Interviewer: What surface does this nanobody cover?

Designer: A mostly helical patch on an HTH tetR-type domain-containing protein from Actinomycetes, where small hydrophobic side chains lie among acidic ones and arginines. All structures and binding outcomes here are computed predictions, not laboratory measurements.

Interviewer: The target sequence is: MATEEAGGRVTQEPVTVWGRPERGARGPAAAHSRAELTAVAVELADREGLSAVTMRQVAKALGTGQASLYRYVSGFEDLLDLMSDAVTAEVALDVPLEDDPVEDLVALAVRTKAVQLRHPWLLDVPPEPLRLGPRGLDYLEYALRAMAPARLPGRTRMEAVALMNALVAQLARAELQAGRAHTHRQAAQAAYLSEAAAQGQRPALAAAMADHAEASPAEEPQALFERTMRRVLTGLLSPGPSR

The starting nanobody is: QVQLQESGGGLVQAGGSLRLSCAASERELMLRPIGWFRQGPGKEREFAAAIGYLGLNIYYADSVKGRFTISRDNDKNTVYLQMNSLKPDDTAVYYCAATKYYGLYEYYDESEYDYWGQGTQVTVSS

The predicted pose of the binder on its target:
């Protein structure tokens, strides 16, 4: 069945890049590969951000025409899938599990954050609940095995992984913003928050801000991340209140 | 089974030049950034140069900057280290290495490289 839209775009194909064979990429006519397209796209994204990654820019970097790329991918979403899976593979999964679900998942979360900080564009990829390729499935399998001692239902373990990764992404984003963000807008927002807290209408906010100002400034971002992840994962892996 | 292999080492007089090559039996390994490291007599192994797949990200150690040039030919799946104005202090075993990551990050750090060649000896006589 032809699934190509009018005008030459590939659309409506139910098969993801992972379900479509890399045909022609191994024949005499093949000059490139999905692996090469992926390497080029990741390098462009690492250097210039995700917006620099287009079918045209990848073709240009390879010294080929855009049309030839469609031997390997059906469009930009396939390329995002390949890029995401390739960098997910950088998360070490050969670390032995220690029969402590919370600590095993904290360690996994630390390694996951490191990959996201190495590839900041990953945080700009549109979120999809099941953007999983082979390496993403290996990651998920590892995380589910780490939770086996907790004896939780499969759906609860799947939810815990999803929530863990959402939190990791948000904390990674906050860490990147803190390292770069010295804008007039942020200073103005801090001043507004400080003034609002001083008005007396929000005593819990005022108390929280007073505690923060008094707290030691010395906790390293990594220690804060691990403490936060440990607290959340402890809750997520606790048995529910029902019988 | 899959290995990087260096070639082009040898004996050269001070002021001379050599070109080292790095290749792999598996094309996929050469899709990664490649670094060159060296270990002189009685010294720790140290970073010399690194290059990304597109050749857009290129880095050198200060000790070789201006004298060494790293390049790659992706059609031949080979990375080169051109070493000019060689000094006796450049005497070392030179290793090429590939990262397990697609991008260069902490390119000077050996722990970022999972795949190593066996090394090639470069000896610079005075």
């Amino acid at each position: 069945m032809a699934t190509e839209e009018a005008g030459g775009r590939v659309t409506q194909e139910p098969v993801t890049v992972w379900g479509r064979p890399e045909r022609g990429a191994r024949g005499p006519a093949a000059a490139h590969s999905r692996a090469e397209l992926t390497a080029v796209a990741v390098e462009l994204a690492d250097r210039e951000g995700l917006s620099a990654v287009t079918m045209r820019q990848v073709a240009k970097a390879l010294g080929t025409g855009q049309a030839s790329l469609y031997r390997y991918v059906s469009g930009f979403e396939d390329l995002l899938d390949l890029m995401s899976d390739a960098v997910t593979a950088e998360v070490a999964l050969d670390v032995p599990l220690e029969d402590d679900p919370v600590e095993d998942l904290v360690a996994l979360a630390v390694r996951t954050k490191a990959v996201q900080l190495r590839h900041p564009w990953l945080l700009d990829v549109p979120p999809e609940p099941l953007r999983l390729g082979p390496r993403g499935l290996d990651y998920l399998e590892y995380a589910l095995r780490a939770m086996a001692p907790a004896r939780l239902p499969g759906r609860t373990r799947m939810e815990a992984v999803a929530l863990m990764n959402a939190l990791v992404a948000q904390l990674a984003r906050a860490e990147l913003q803190a390292g770069r963000a010295h804008t007039h807008r942020q200073a103005a927002q801090a001043a507004y928050l400080s003034e609002a807290a001083a008005q007396g209408q929000r005593p819990a906010l005022a108390a929280a801000m007073a505690d923060h100002a008094e707290a030691s400034p010395a906790e390293e971002p990594q220690a804060l991340f691990e403490r936060t992840m440990r607290r959340v994962l402890t809750g997520l892996l606790s048995p529910g209140p029902s019988r | 089974q899959v290995q990087l292999q260096e070639s082009g080492g040898g004996l050269v007089q001070a002021g001379g030049s050599l070109r080292l090559s790095c290749a792999a039996s598996e094309r996929e390994l050469m899709l990664r950034p490649i670094g060159w490291f060296r270990q002189g007599p009685g010294k720790e192994r140290e970073f010399a140069a690194a290059i990304g797949y597109l050749g857009l990200n290129i880095y050198y150690a200060d000790s070789v900057k201006g004298r060494f040039t790293i390049s790659r030919d992706n059609d031949k799946n080979t990375v080169y280290l051109q070493m000019n104005s060689l000094k006796p202090d450049d005497t070392a075993v030179y290793y090429c290495a590939a990262t397990k990551y697609y991008g260069l990050y902490e390119y000077y750090d050996e722990s970022e490289y999972d795949y190593w060649g066996q090394g090639t000896q470069v000896t610079v006589s005075s």

Numbering runs sequentially along each chain, not by an antibody scheme. What does Y105→T do in the binder's CDR3?

Designer: The tyrosine rests against target R118. The variant scores above the start and becomes the current lead. Threonine keeps that contact, so a large ring seems unnecessary here. Binder R27 loses its salt bridge to target E36, however, and the contacts don't explain the gain.

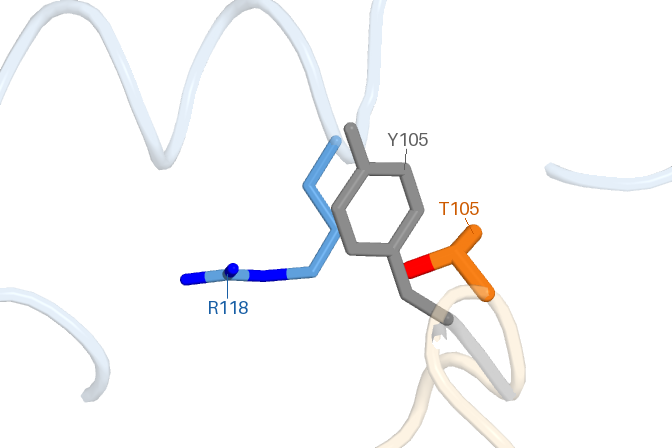
Y105→T beside target R118, with the old side chain gray, the new one orange and target residues blue. Only one of the repeated predictions is pictured each time, with dashes for its possible hydrogen bonds; the text goes by what most predictions agree on, which may be fewer bonds.

Interviewer: And Y101→D, in the same loop?

Designer: Binder Y101 lies against target E90. This mutation is predicted to weaken binding greatly, and no reliable pose emerges. Aspartate probably gives up the ring's packing while bringing a negative charge near that glutamate.

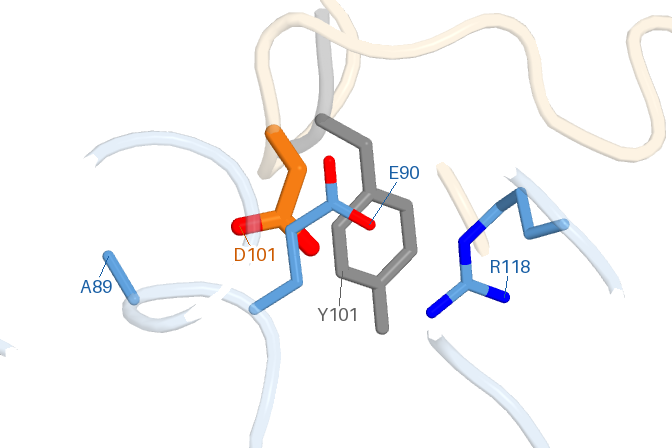
Y101→D laid onto the earlier design's pose, with target A89, E90 and R118.

Interviewer: What about G103→K?

Designer: This CDR3 glycine only grazes target D46, E90 and H119. The variant scores about level with the current lead and is not kept. Lysine packs against target D46 and R118 and hydrogen-bonds to the R118 backbone. Elsewhere the binder's R27 salt bridge returns, but CDR2 loses contacts, so gains and losses may cancel.

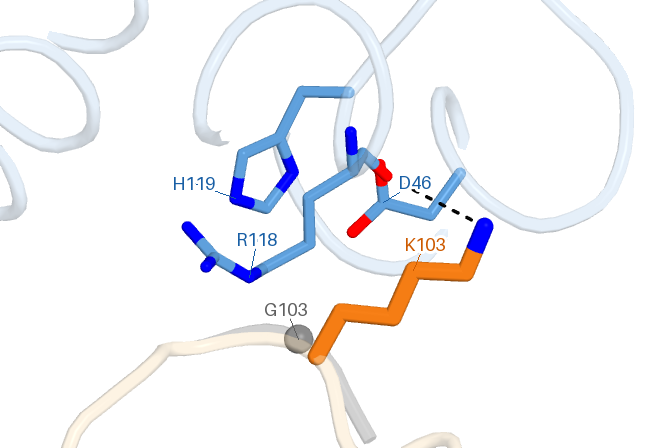
G103→K with target D46, R118 and H119.

Interviewer: How does Y53→K fare in CDR2?

Designer: The tyrosine lies across target E36 and V40, hydrogen-bonds to E36, and bonds through its backbone to target E43. With lysine, the design scores far below the current lead and has no dependable pose. A positive charge might seem suited to these glutamates, but a flexible chain apparently cannot replace the ring's flat surface.

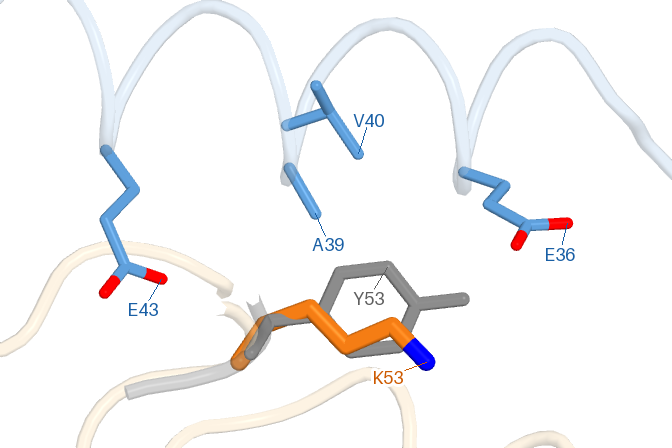
Y53→K with target E36, A39, V40 and E43.

Interviewer: What happens with T99→Y?

Designer: This CDR3 threonine has no lasting contact with the target. The mutation is predicted to strengthen binding greatly and joins T105 in the current lead. Tyrosine makes no lasting contact either, though binder R27 regains its salt bridge to target E36. The ring might support the loops' shape, but direct contacts don't account for the effect.

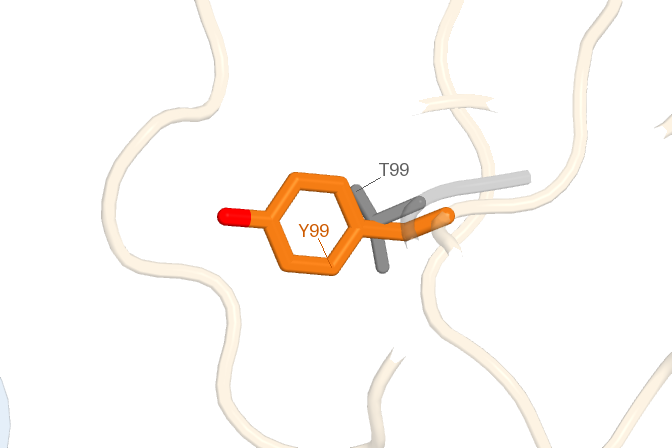
T99→Y, with no target residue close enough to be drawn.

Interviewer: And N57→H, back in CDR2?

Designer: The asparagine's backbone hydrogen-bonds to target E43. Predicted binding is essentially unchanged, so asparagine stays. Histidine keeps that bond, adds another to E43 and nestles against target E43, D46 and R47. The new contacts may only repay the cost of taking these polar groups out of water.

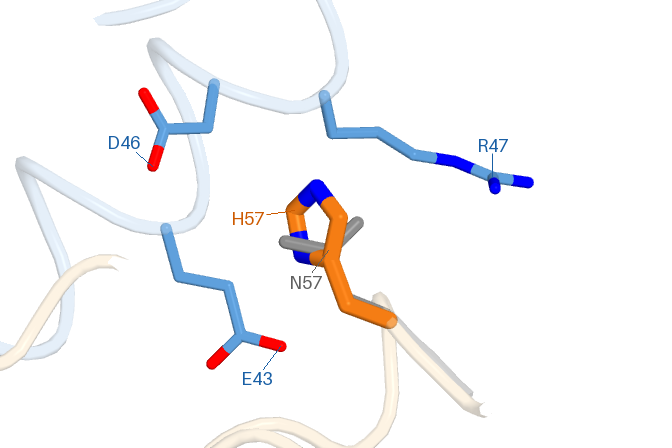
N57→H with target E43, D46 and R47.

Interviewer: What does G103→A do?

Designer: In the current lead, the glycine lightly brushes target V42, D46, E90 and H119. The variant scores far below that design. Alanine hardly engages the target, and contacts shift around it: binder L56 and N57 lose interactions with target E43, while binder N57, Y101 and Y102 gain others. Simple crowding is a poor explanation, since the larger lysine is tolerated in an earlier design. Perhaps alanine costs glycine's flexibility without offering lysine's contacts in return.

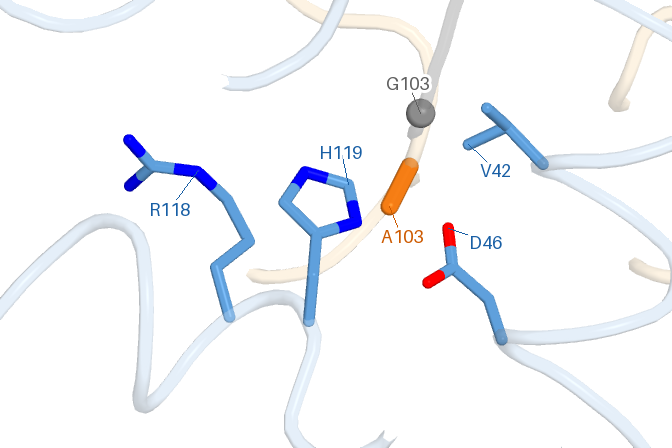
G103→A with target V42, D46, R118 and H119.

Interviewer: How about L31→H, L54→V, L56→Q and N57→W together?

Designer: In CDR1, L31 sits against target A35 and E36. In CDR2, L54 covers target V40, E43, L44 and A61, L56 leans on E43, and the backbones of L54, L56 and N57 bond to that glutamate. The combination is predicted to weaken binding sharply, leaving the pose uncertain. Lost leucine packing is a plausible cause, but no single mutation can be blamed.

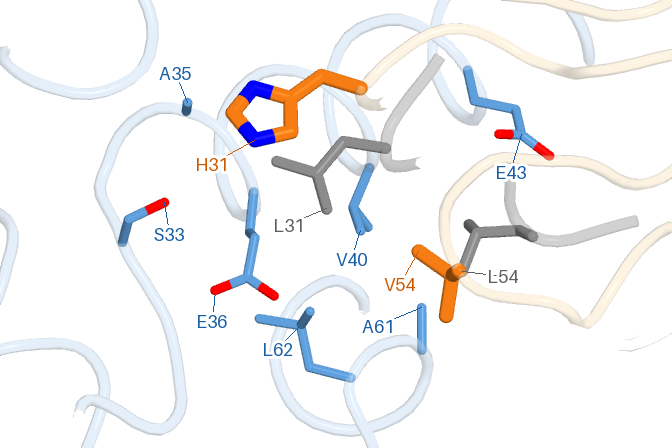
L54→V and L31→H with target S33, A35, E36, V40, E43, A61 and L62.

Interviewer: And L56→A, G103→K, T105→P and E106→S?

Designer: Binder L56 holds target E43, and G103 makes only glancing contacts. Binder T105 and E106 both touch target R118, with T105 also hydrogen-bonding to it. This variant scores far below the current lead and cannot be placed reliably. Proline may distort CDR3 while the shorter side chains remove packing, though these effects aren't separated.

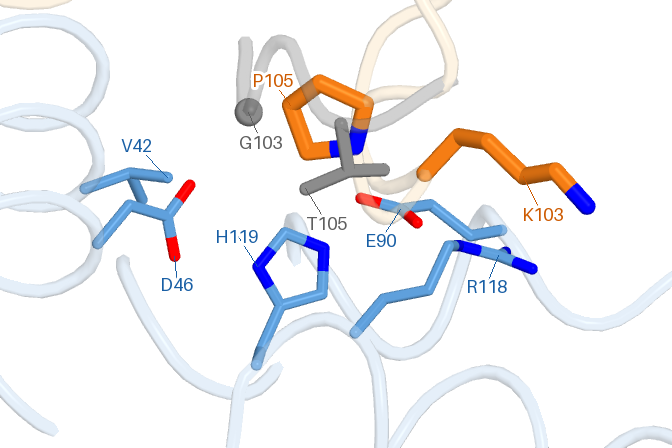
T105→P and G103→K laid onto the earlier design's pose, with target V42, D46, E90, R118 and H119.

Interviewer: What comes of G52→R, L54→R, G55→N and Y102→F?

Designer: In CDR2, G52 skims target E43, G55 bonds to it through the backbone, and L54 covers the neighbouring hydrophobic patch. In CDR3, Y102 lies on target T38, A39 and V42. Binding is predicted to weaken greatly, with no trustworthy pose. Larger residues may disturb the turn around E43, and arginine is a poor match for leucine's patch. The phenylalanine's own effect is unknown.

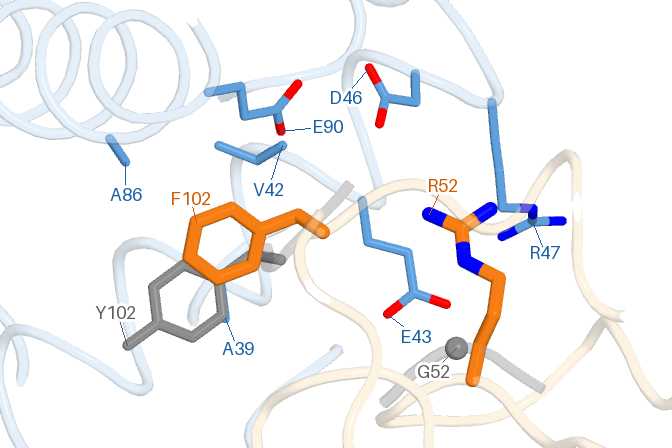
Y102→F and G52→R with target A39, V42, E43, D46, R47, A86 and E90.

Interviewer: What about L29→I, G52→S, N57→T and G103→K?

Designer: In CDR1, L29 has no persistent target contact. Binder G52 skims target E43, N57 bonds to it through the backbone, and G103 grazes the area around target D46. The variant scores above the current lead and replaces it, carrying all four mutations forward. Binder S52 now hydrogen-bonds to E43, while K103 packs against target D46 and R118 and bonds to the R118 backbone. Binder I29 still has no steady contact, and T57 touches only faintly. The new polar interactions plausibly help, but the credit belongs to the set, especially as G103→K alone is neutral in an earlier design.

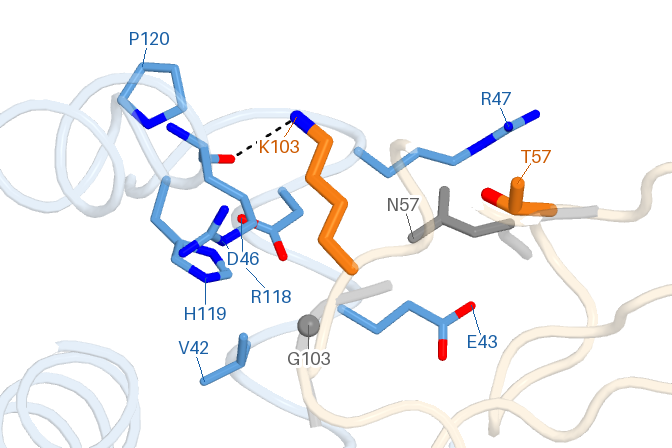
G103→K and N57→T with target V42, E43, D46, R47, R118, H119 and P120.

Interviewer: And I34→V, L56→F, Y101→K and T105→Y?

Designer: Binder I34, in CDR1, has no stable target contact. L56 meets target E43 and R47, Y101 lies against target E90 and R118, and T105 also touches R118. The result scores far below the current lead. F56 packs against target E43, L44 and R47 but lacks leucine's backbone bonds, Y105 still touches R118, and V34 stays uninvolved. K101 keeps its neighbours but puts a positive charge close to R118. That repulsion and the lost bonds may both contribute.

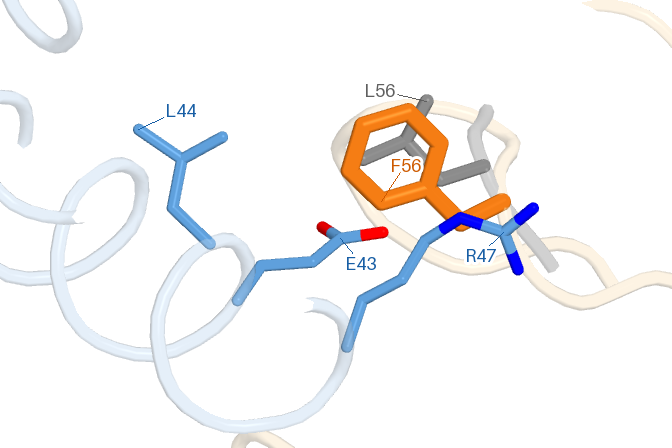
L56→F with target E43, L44 and R47.

Interviewer: What does Y53→F do?

Designer: The binder's tyrosine still rests on target E36 and V40, with hydrogen bonds to E36 and, through its backbone, E43. The variant scores about the same as the current lead, which keeps tyrosine. Phenylalanine loses the E36 hydrogen bond, retains the packing and backbone bond, and also touches target A39. Taken with the lysine result, this suggests the ring matters more than the hydroxyl.

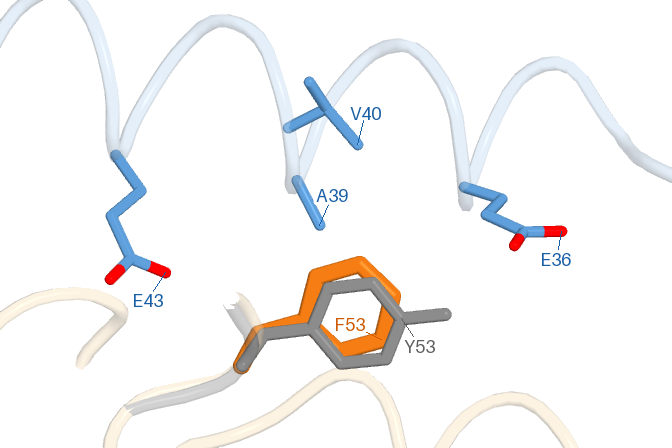
Y53→F with target E36, A39, V40 and E43.

Interviewer: How do R27→K, Y53→N, L56→Y and Y101→E fare?

Designer: In CDR1, R27 forms the salt bridge to target E36. Binder Y53 covers target E36 and V40, L56 holds target E43 and R47, and Y101 meets target E90 and R118. Together the mutations are predicted to weaken binding severely, and no convincing pose results. Losing both rings is a likely contributor, since single mutations removing either also score far lower.

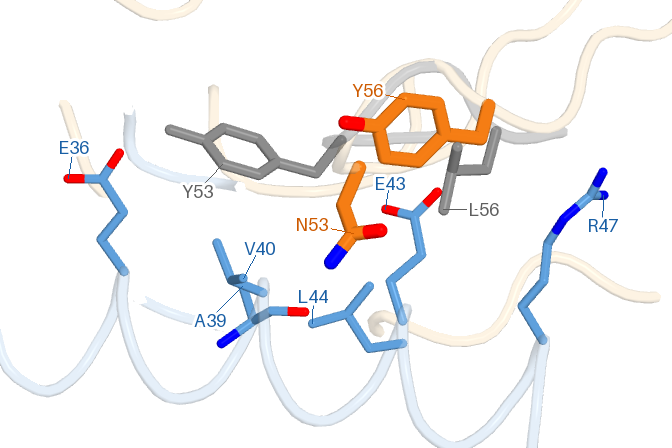
L56→Y and Y53→N laid onto the earlier design's pose, with target E36, A39, V40, E43, L44 and R47.

Interviewer: Which design comes out best overall?

Designer: The one carrying L29→I, G52→S, N57→T, T99→Y, G103→K and Y105→T. It scores far above the start, and its interface is predicted with confidence.

Its sequence is: QVQLQESGGGLVQAGGSLRLSCAASEREIMLRPIGWFRQGPGKEREFAAAISYLGLTIYYADSVKGRFTISRDNDKNTVYLQMNSLKPDDTAVYYCAAYKYYKLTEYYDESEYDYWGQGTQVTVSS

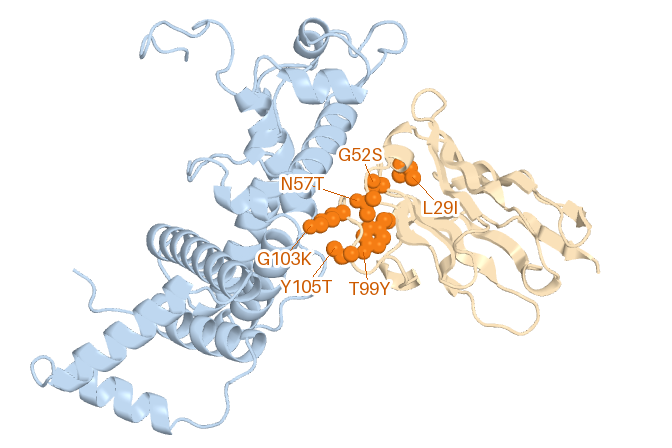
The final complex, with the target pale blue, the binder pale orange and side chains that differ from the start as orange spheres.

Interviewer: So what does this target want from a binder?

Designer: The predictions favor a CDR2 that surrounds target E43 with hydrogen bonds, with an aromatic ring at binder position 53 over target E36 and V40. The best design also has serine at 52 and leucines at 54 and 56, though these positions change only in groups. In CDR1, R27 pairs with target E36 and L31 packs alongside.

In CDR3, they favor tyrosine at 101 against target E90 and R118, threonine over tyrosine at 105, and tyrosine at 99 despite its lack of steady contact. Binder Y102 covers target A39, V42 and A86, and K103 reaches target D46 and R118, with a predicted benefit only in combination. They argue against alanine at 103, against stripping several interface leucines at once, and against trading the rings at 53 or 101 for charged side chains, even when an opposite charge lies nearby.